# Fitting an antibody to a DUF4304 protein

Covering exposed hydrophobic side chains favors binding, but stripping water from nearby charges is costly unless they find partners. A site on the DUF4304 domain-containing protein from Bacteroidota poses both sides of this problem, with phenylalanine-bearing loops set beside polar and charged residues.

Target sequence: MAKCDPITYEGVTRQIFEGLKQELEAKGFSVPGPSGIISGPFSIQVEYDWSEGNQTLYTRVVDKSFFVPCSQIHDQLSQALNKYIA

Starting antibody Fv: VH: EVQLVQSGAEVKKPGASVKVSCKASGYSFTDYDIHWVRQAPGQGLEWIGGINPEEGSRKYRQKFQGRVTMTADTSTSTVYMELSSLRSEDTAVYYCARPYPPSILISNKDSGSVWGQGTLVTVSS VL: DVQVTQSPSSLSASVGDRVTITCRSSQSDSRSSSAYAISWYLHKPGKAPQLLIYEGSKRASGVPDRFSGSGSGTDFTLTISSLQPEDFATYYCMQEGKSTDTFGQGTKVEIK

The two are predicted to dock like this:
Amino acid sequence: MAKCDPITYEGVTRQIFEGLKQELEAKGFSVPGPSGIISGPFSIQVEYDWSEGNQTLYTRVVDKSFFVPCSQIHDQLSQALNKYIA
Amino acid sequence: EVQLVQSGAEVKKPGASVKVSCKASGYSFTDYDIHWVRQAPGQGLEWIGGINPEEGSRKYRQKFQGRVTMTADTSTSTVYMELSSLRSEDTAVYYCARPYPPSILISNKDSGSVWGQGTLVTVSS
Amino acid sequence: DVQVTQSPSSLSASVGDRVTITCRSSQSDSRSSSAYAISWYLHKPGKAPQLLIYEGSKRASGVPDRFSGSGSGTDFTLTISSLQPEDFATYYCMQEGKSTDTFGQGTKVEIK
């Protein structure tokens, strides 16, 4: 069962996805390929599916520590993605 | 300018209930959890539970489950903690607190852990 | 629920001494045993608790640099490099769990 509403990000090129993946891995997250479960600190687990052809990144937080607000996860993920949109 | 202001001291009899308010100001109320912590005389700090105002979801320390209820009123930016079936060992100073935001993908600048001034609840027979 | 054991329970020290307080957590259905899940608080009678260290090692705003936090896994340490008269207080560690937060029992620091 999802802990947060799903978000699909548009315009996610290979360069953007690989940049995000590297940043997440540097922060201790696991990002196994173009789709799967991102897992990391605060018991966070995010279901994701990146479509290179459509340039979309589907995300859905499916687990997290209780007192980690969904808005904090969404805001920080959006900020990380925006660093690579140029 | 971030503040948490609590309601005043209460004196209660065993078996009664108490409801303590915590009014927040100076920040986006729904972006942070509010936690409640108490200290009984001669004892350490004890976490009671917390509430997520955005979701309205709550979690309590097991020993308080069934006796504590936390609610949030977003129109007044106020959190309430109600403790029922009071006993003399519930005599304590009760604090509300806003935790620092978690550093998930970016390191947060310290936005402050903010505590209310405390509310003395005395339960006497 | 996570258990958090703090030691020592109390200590006496002189101004200028280096003071070390330790905090050890147990794990129960939580993945948040990293350093960024531990906070340290100072508490004086009649005042609200004051955050000193968050996420294991980060000093809160306005906290003097004589306070430092370290550790990883289940073992964490607060160090006061040179004790000052205003540091007489009770110190608490707190671990953020997956569902609940847990304070240690406290360490009372008394100035000789």
């Amino acid at each position: 069962m999802a802990k947060c509403d799903p978000i699909t990000y548009e315009g996610v090129t290979r360069q953007i996805f690989e940049g995000l993946k590297q940043e997440l891995e540097a922060k201790g997250f696991s990002v196994p390929g173009p789709s799967g479960i991102i897992s990391g600190p605060f018991s966070i687990q995010v279901e994701y599916d990146w479509s290179e052809g459509n340039q979309t990144l589907y995300t859905r937080v499916v687990d997290k520590s209780f007192f980690v607000p969904c808005s904090q996860i969404h805001d920080q993920l959006s900020q990380a993605l925006n660093k690579y949109i140029a | 300018e971030v503040q948490l202001v609590q309601s005043g001291a209460e004196v209660k009899k065993p078996g009664a209930s108490v409801k303590v308010s915590c009014k927040a100001s100076g920040y986006s109320f729904t972006d942070y959890d509010i936690h409640w912590v108490r200290q009984a005389p001669g004892q350490g700090l004890e976490w009671i539970g917390g509430i997520n105002p955005e979701e309205g979801s709550r979690k309590y320390r097991q020993k308080f489950q069934g006796r504590v209820t936390m609610t949030a009123d977003t129109s007044t930016s106020t959190v309430y903690m109600e403790l029922s079936s009071l006993r003399s060992e519930d005599t304590a100073v009760y604090y509300c607190a806003r935790p620092y935001p978690p550093s998930i993908l970016i390191s947060n600048k310290d936005s402050g852990s903010v505590w209310g001034q405390g509310t003395l609840v005395t339960v006497s027979s | 629920d996570v258990q958090v054991t703090q030691s020592p329970s109390s200590l006496s020290a002189s101004v200028g001494d280096r003071v070390t307080i330790t905090c050890r957590s147990s794990q129960s259905d939580s993945r948040s045993s990293s350093a960024y899940a531990i906070s340290w608080y100072l508490h004086k009678p009649g005042k609200a608790p004051q955050l000193l260290i968050y996420e294991g090692s980060k000093r809160a705003s306005g906290v003097p640099d004589r306070f430092s936090g370290s550790g990883s896994g289940t073992d964490f340490t607060l160090t006061i490099s040179s004790l000052q008269p205003e540091d007489f207080a009770t110190y608490y560690c707190m671990q953020e769990g997956k569902s609940t937060d847990t304070f240690g029992q406290g360490t009372k620091v008394e100035i000789k």

Antibody residues are marked HC (heavy chain) or LC (light chain) and numbered sequentially along each chain; unmarked residues belong to the target. All structures and outcomes are computed predictions, untested by experiment.

At the start, CDR-H3 lies against Phe42 and the helix bearing Gln76, while both antibody chains meet the loop carrying Phe66 and Phe67. Each variant is built from and compared with the current lead, the best design so far.

## Variant 1

Aspartate goes in place of LC Lys98, a CDR-L3 residue that contacts Ser43, forms a salt bridge with Asp63 and shares a backbone hydrogen bond with Phe66. Predicted affinity is far lower, and the starting design stays. No reliable pose emerges, but repulsion from Asp63 is a plausible cause.

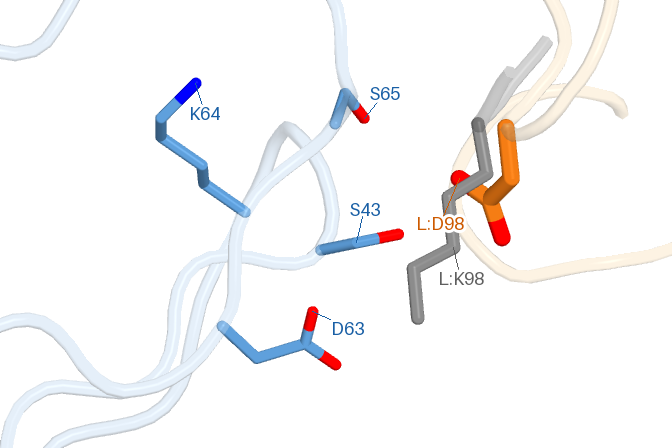
Aspartate (orange) in place of LC Lys98 (gray), overlaid on the earlier pose near target Ser43 and Asp63 (blue). These views use one predicted model apiece and draw its polar contacts as dashes; some don't hold up in repeat predictions, and the text doesn't count them.

## Variant 2

This variant has asparagine in place of HC Asp33, which rests against Phe67, and tyrosine in place of HC Asn108, which grazes Gln76. Predicted affinity is higher, making this the current lead. HC Asn33 hydrogen-bonds to the Phe66 backbone, and HC Tyr108 lies against Gln76. Removing a charge beside aromatic rings may help, though neither substitution is tested alone.

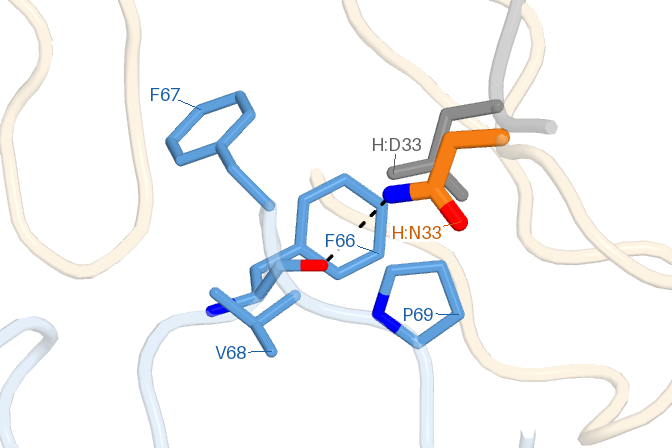
Asparagine in place of HC Asp33, beside Phe66 and Phe67.

## Variant 3

Serine in place of HC Glu54 accompanies alanine in place of HC Pro101. The originals just reach Ser71 and Gln72, respectively. Predicted affinity is about the same, so neither is kept. The serine has no stable contact and the alanine remains marginal, while gains and losses elsewhere in CDR-H3 may cancel.

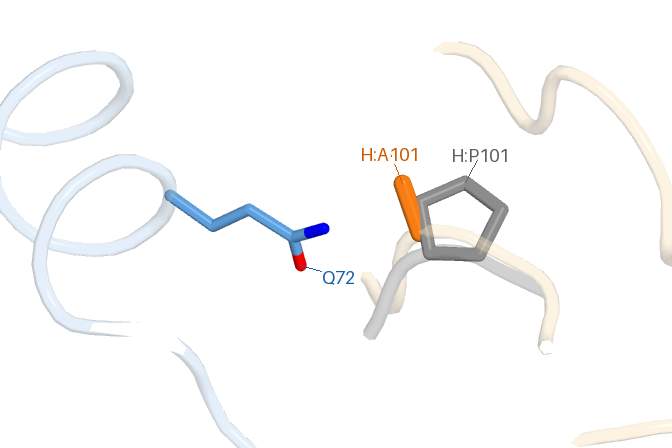
Alanine in place of HC Pro101, near Gln72.

## Variant 4

Serine goes in place of LC Asp101, which sits against Phe67. This single substitution gives higher predicted affinity and is carried forward. Serine keeps the same contact, so the likely benefit is that a neutral hydroxyl costs less than a carboxylate to bury beside the ring.

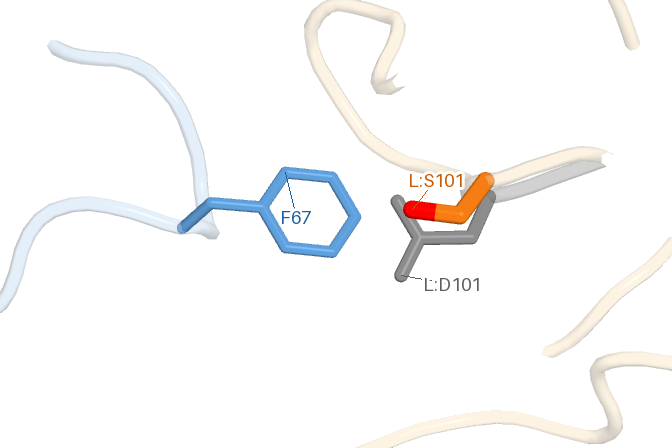
Serine in place of LC Asp101, beside Phe67.

## Variant 5

Valine stands in place of HC Tyr108, which contacts Gln76, and proline in place of LC Tyr36, which covers Pro41 and Phe42. With predicted affinity essentially unchanged, the current lead stays. Neither new residue holds a contact, but LC Arg31 now meets Phe42 and may compensate.

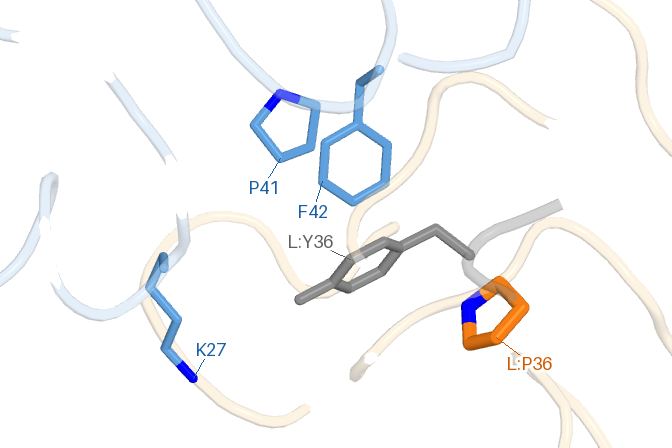
Proline in place of LC Tyr36, near Pro41 and Phe42.

## Variant 6

Aspartate in place of HC Asn52 comes with threonine in place of LC Ser99, both at the fringe of the Phe66 loop. Predicted affinity holds level, and neither is adopted. Both remain peripheral, the aspartate now skimming Lys64, and HC Glu55 lets go of Cys70 without evident cost.

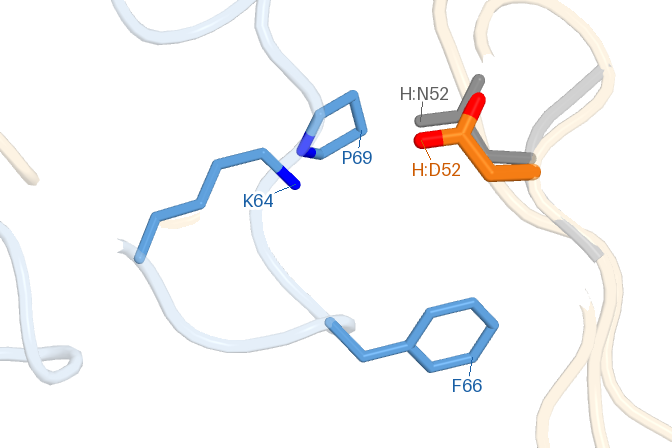
Aspartate in place of HC Asn52, near Lys64, Phe66 and Pro69.

## Variant 7

Tryptophan goes in place of HC Asn33, which bonds to the Phe66 backbone, and valine in place of LC Ser32, which has no stable partner. The pair is dropped for much lower predicted affinity. Tryptophan keeps the bond and contacts Phe66 and Phe67, while valine reaches Pro41. However, HC His35 and HC Trp47 lose Phe67, suggesting that the bulky indole disrupts its seating.

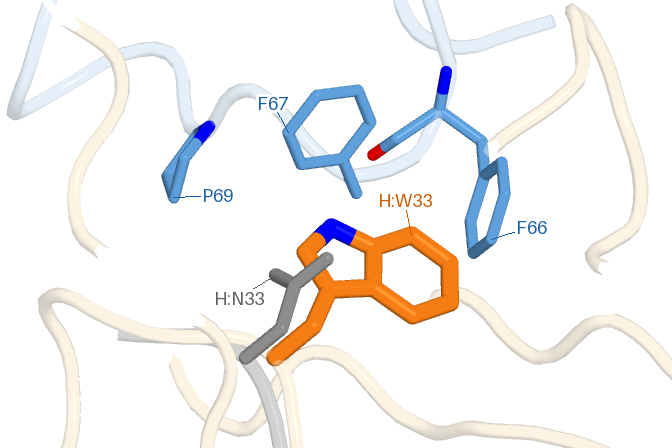
Tryptophan in place of HC Asn33, beside Phe66 and Phe67.

## Variant 8

Here phenylalanine is in place of LC Gly97, which lightly brushes Ser65 and Phe67. Predicted affinity falls sharply, so glycine stays. The ring finds no lasting contact, and neighboring LC Lys98 loses Ser43. CDR-L3 may need glycine's small size or backbone freedom.

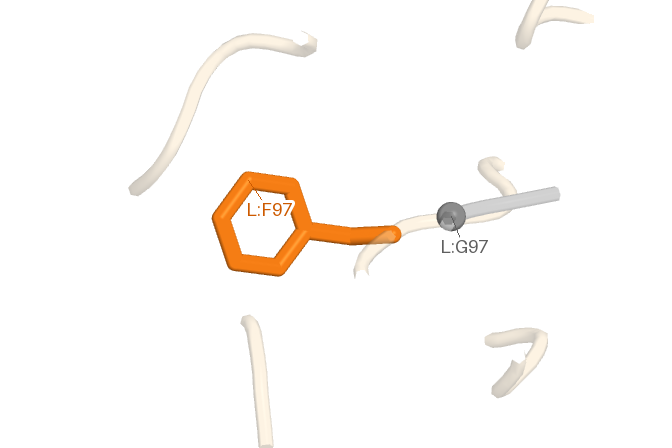
Phenylalanine in place of LC Gly97, with no target residue close enough to draw.

## Variant 9

Tyrosine in place of LC Ser99 and tryptophan in place of LC Thr100 enlarge two residues that scarcely reach Phe67, the former also grazing Phe66. Predicted affinity is similar, and the current lead stands. The contacts stay just as faint, so the rings probably add little buried surface.

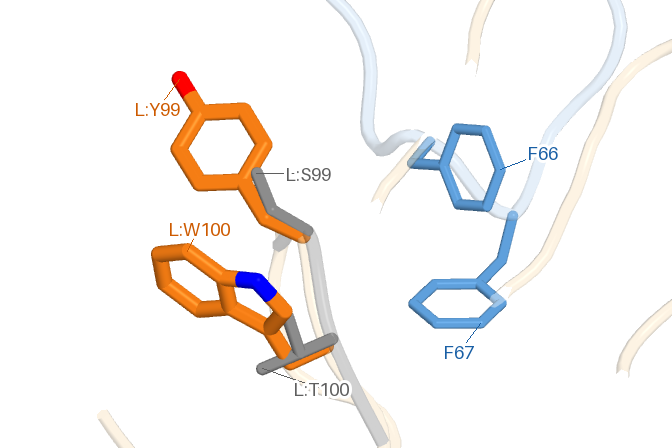
Tyrosine in place of LC Ser99 and tryptophan in place of LC Thr100, near Phe66 and Phe67.

## Variant 10

Tryptophan goes in place of HC Asn52, which skims Phe66 and Pro69, and methionine in place of HC Glu55, which pairs with Lys64 and bonds to the Cys70 backbone. Predicted affinity is lower, and both are discarded. Tryptophan contacts Phe66, Phe67 and Pro69 and takes over the Phe66 backbone bond from HC Asn33. Methionine has no steady partner, and HC Asp31 loses its bonds to Ser71 and Gln72. These polar losses may outweigh the added packing.

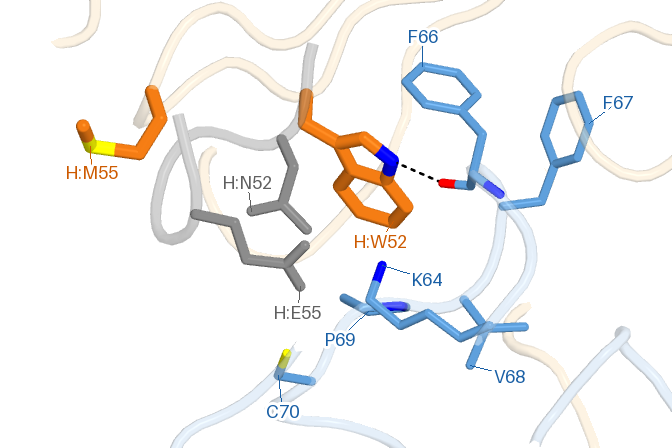
Tryptophan in place of HC Asn52 and methionine in place of HC Glu55, near Lys64, Phe66 and Cys70.

## Variant 11

Glutamine in place of HC Glu55 neutralizes the partner of Lys64 and Cys70. There is no clear change in predicted affinity, and glutamate remains. Glutamine bonds instead to the Lys3 backbone, suggesting that the salt bridge is replaceable.

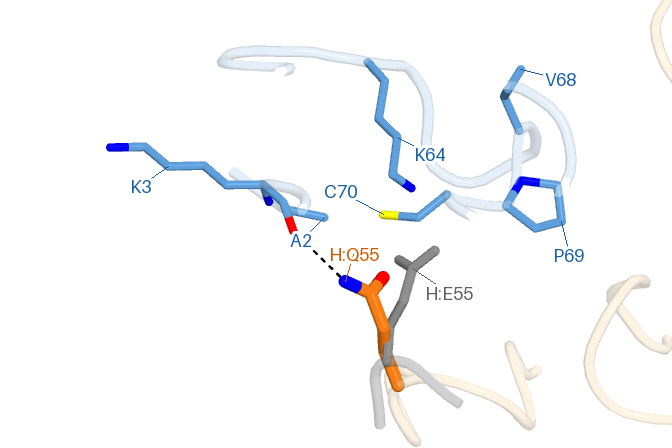
Glutamine in place of HC Glu55, with Lys3, Lys64 and Cys70.

## Variant 12

Glutamate goes in place of LC Ser32, a CDR-L1 residue without a consistent contact. Predicted affinity is comparable, so serine stays. Glutamate reaches Phe42, but the cost of partly burying its charge may offset the contact.

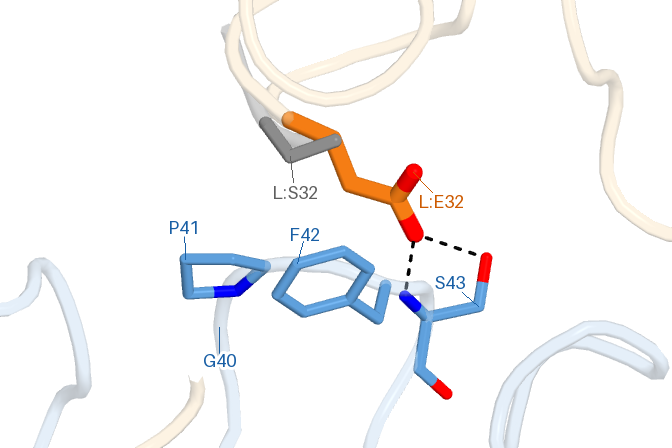
Glutamate in place of LC Ser32, near Pro41 and Phe42.

## Variant 13

Isoleucine in place of HC Asn33, the partner of the Phe66 backbone, joins glutamate in place of HC Ser103, which grazes Phe42 and Gln76. Predicted affinity rises, and both enter the current lead. Isoleucine trades the hydrogen bond for contact with Phe67, while the glutamate stays peripheral. Elsewhere, HC Ile104 gains Gln72 and LC Glu55 gains Phe42. A moderately sized hydrocarbon plausibly suits Phe67, although this pair cannot apportion the credit.

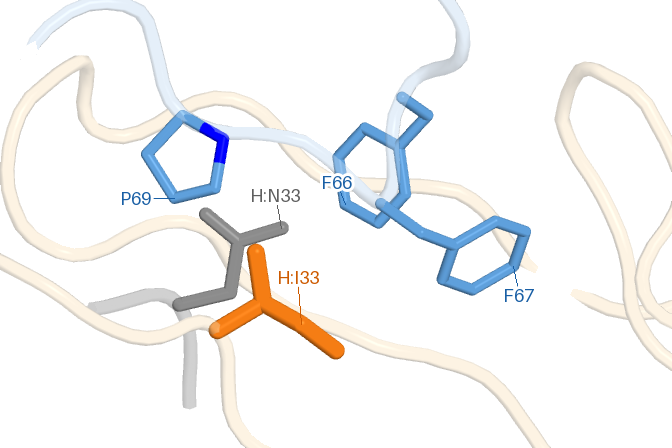
Isoleucine in place of HC Asn33, beside Phe66 and Phe67.

## Variant 14

Tryptophan is in place of HC Glu103, at the edge of Phe42 and Gln76, and alanine in place of LC Lys98, the partner of Ser43, Asp63 and Phe66. Much lower predicted affinity rules the pair out. Tryptophan leans on Gln76, alanine keeps only the Phe66 backbone bond, and HC Ile104 loses Phe42 and Gln72. Either the shortened side chain or a disturbed CDR-H3 could be responsible.

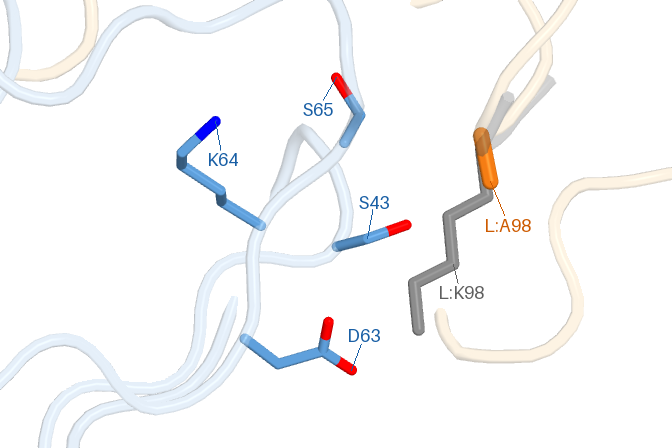
Alanine in place of LC Lys98, near Ser43 and Asp63.

## Variant 15

Aspartate in place of HC Ile33, which contacts Phe67, restores the starting residue. Predicted affinity is far lower, and isoleucine is retained. Aspartate hardly engages the loop. This comparison isolates the position and suggests that a carboxylate both sacrifices nonpolar packing and is costly to bury here.

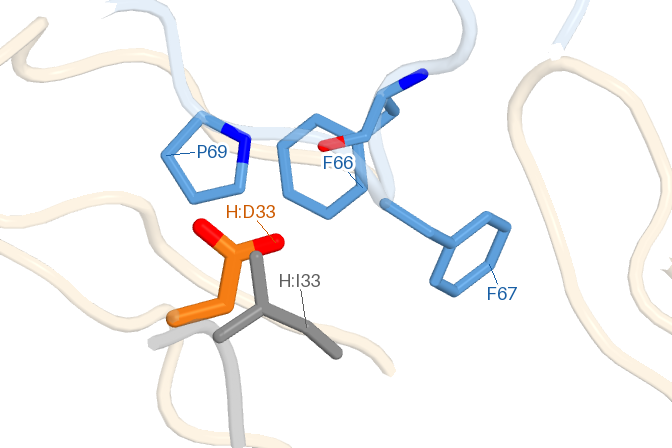
Aspartate in place of HC Ile33, beside Phe66 and Phe67.

## Variant 16

Phenylalanine goes in place of HC Lys59, which lies against Phe66, and glutamine in place of LC Ser101, now only brushing Phe67. Predicted affinity drops, leaving the current lead intact. The new residues contact Phe66 and Phe67, respectively, while HC Ile104 loses Gln72. Crowding is possible, but the contacts offer no clear explanation.

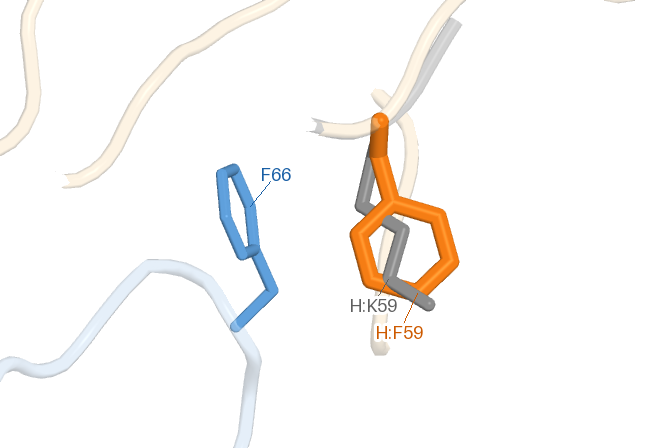
Phenylalanine in place of HC Lys59, beside Phe66.

## Variant 17

Aspartate in place of HC Lys59, against Phe66, is combined with tyrosine in place of HC Pro101, which just reaches Gln72. Predicted affinity is markedly lower, and neither is kept. Aspartate still meets Phe66 and tyrosine contacts Gln72, but HC Pro102, HC Ile104 and HC Leu105 all lose contacts. An acid beside the ring, a reshaped CDR-H3, or both may be at fault.

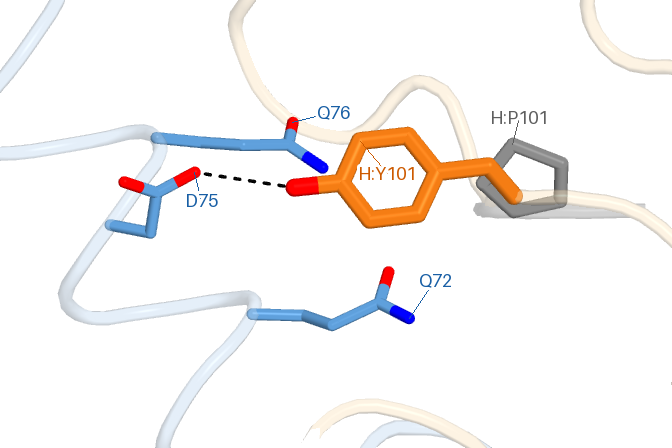
Tyrosine in place of HC Pro101, near Gln72, Asp75 and Gln76.

## Variant 18

Threonine goes in place of LC Lys98, which engages Ser43, Asp63 and Phe66, and valine in place of LC Ser99, which skims Phe66 and Phe67. Predicted affinity hardly moves, and the current lead stays. Threonine keeps only the Phe66 backbone bond, and valine remains marginal. The salt bridge thus appears dispensable here, perhaps helped by LC Lys58 moving away from the like-charged Lys27.

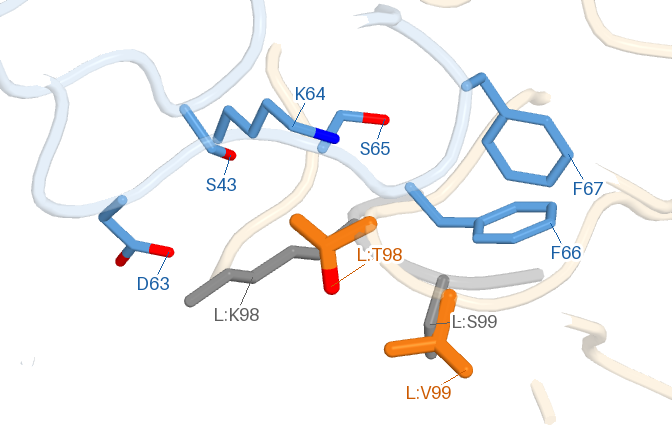
Threonine in place of LC Lys98 and valine in place of LC Ser99, near Asp63, Phe66 and Phe67.

## What the target favors

The best design is variant 13, with far higher predicted affinity than the start. It carries isoleucine in place of HC Asp33, glutamate in place of HC Ser103, tyrosine in place of HC Asn108 and serine in place of LC Asp101.

Final sequence: VH: EVQLVQSGAEVKKPGASVKVSCKASGYSFTDYIIHWVRQAPGQGLEWIGGINPEEGSRKYRQKFQGRVTMTADTSTSTVYMELSSLRSEDTAVYYCARPYPPEILISYKDSGSVWGQGTLVTVSS VL: DVQVTQSPSSLSASVGDRVTITCRSSQSDSRSSSAYAISWYLHKPGKAPQLLIYEGSKRASGVPDRFSGSGSGTDFTLTISSLQPEDFATYYCMQEGKSTSTFGQGTKVEIK

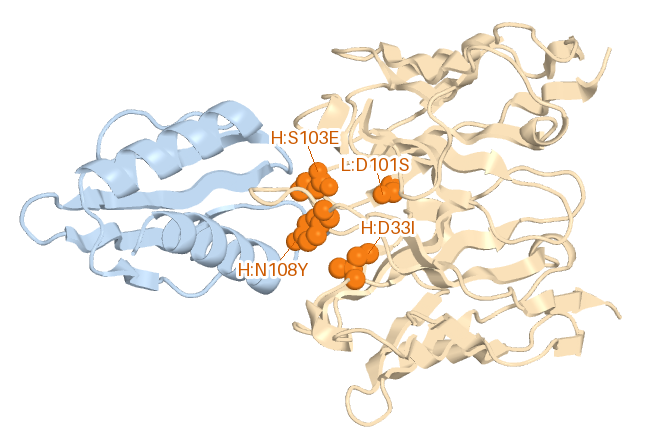
The final complex, with the target pale blue, the antibody pale orange and side chains that differ from the start as orange spheres.

The predictions most clearly favor uncharged, modestly sized side chains at two positions beside Phe67: isoleucine at HC 33 and serine at LC 101 each outperform aspartate. HC His35 and HC Trp47 also support that ring, and HC Lys59 flanks Phe66. In CDR-H3, HC Pro102, HC Ile104, HC Leu105 and HC Ile106 supply nonpolar packing across Phe42 and the helices, with backbone bonds to Gln76, though none of them is varied.

The predictions also favor glycine at LC 97 and no acid at LC 98, facing Asp63, where lysine serves and threonine appears tolerated. They give no reason to add aromatic bulk: it brings nothing at LC 99 and LC 100, and it accompanies lower predicted affinity at HC 33, 52, 59, 101 and 103, always alongside a second substitution.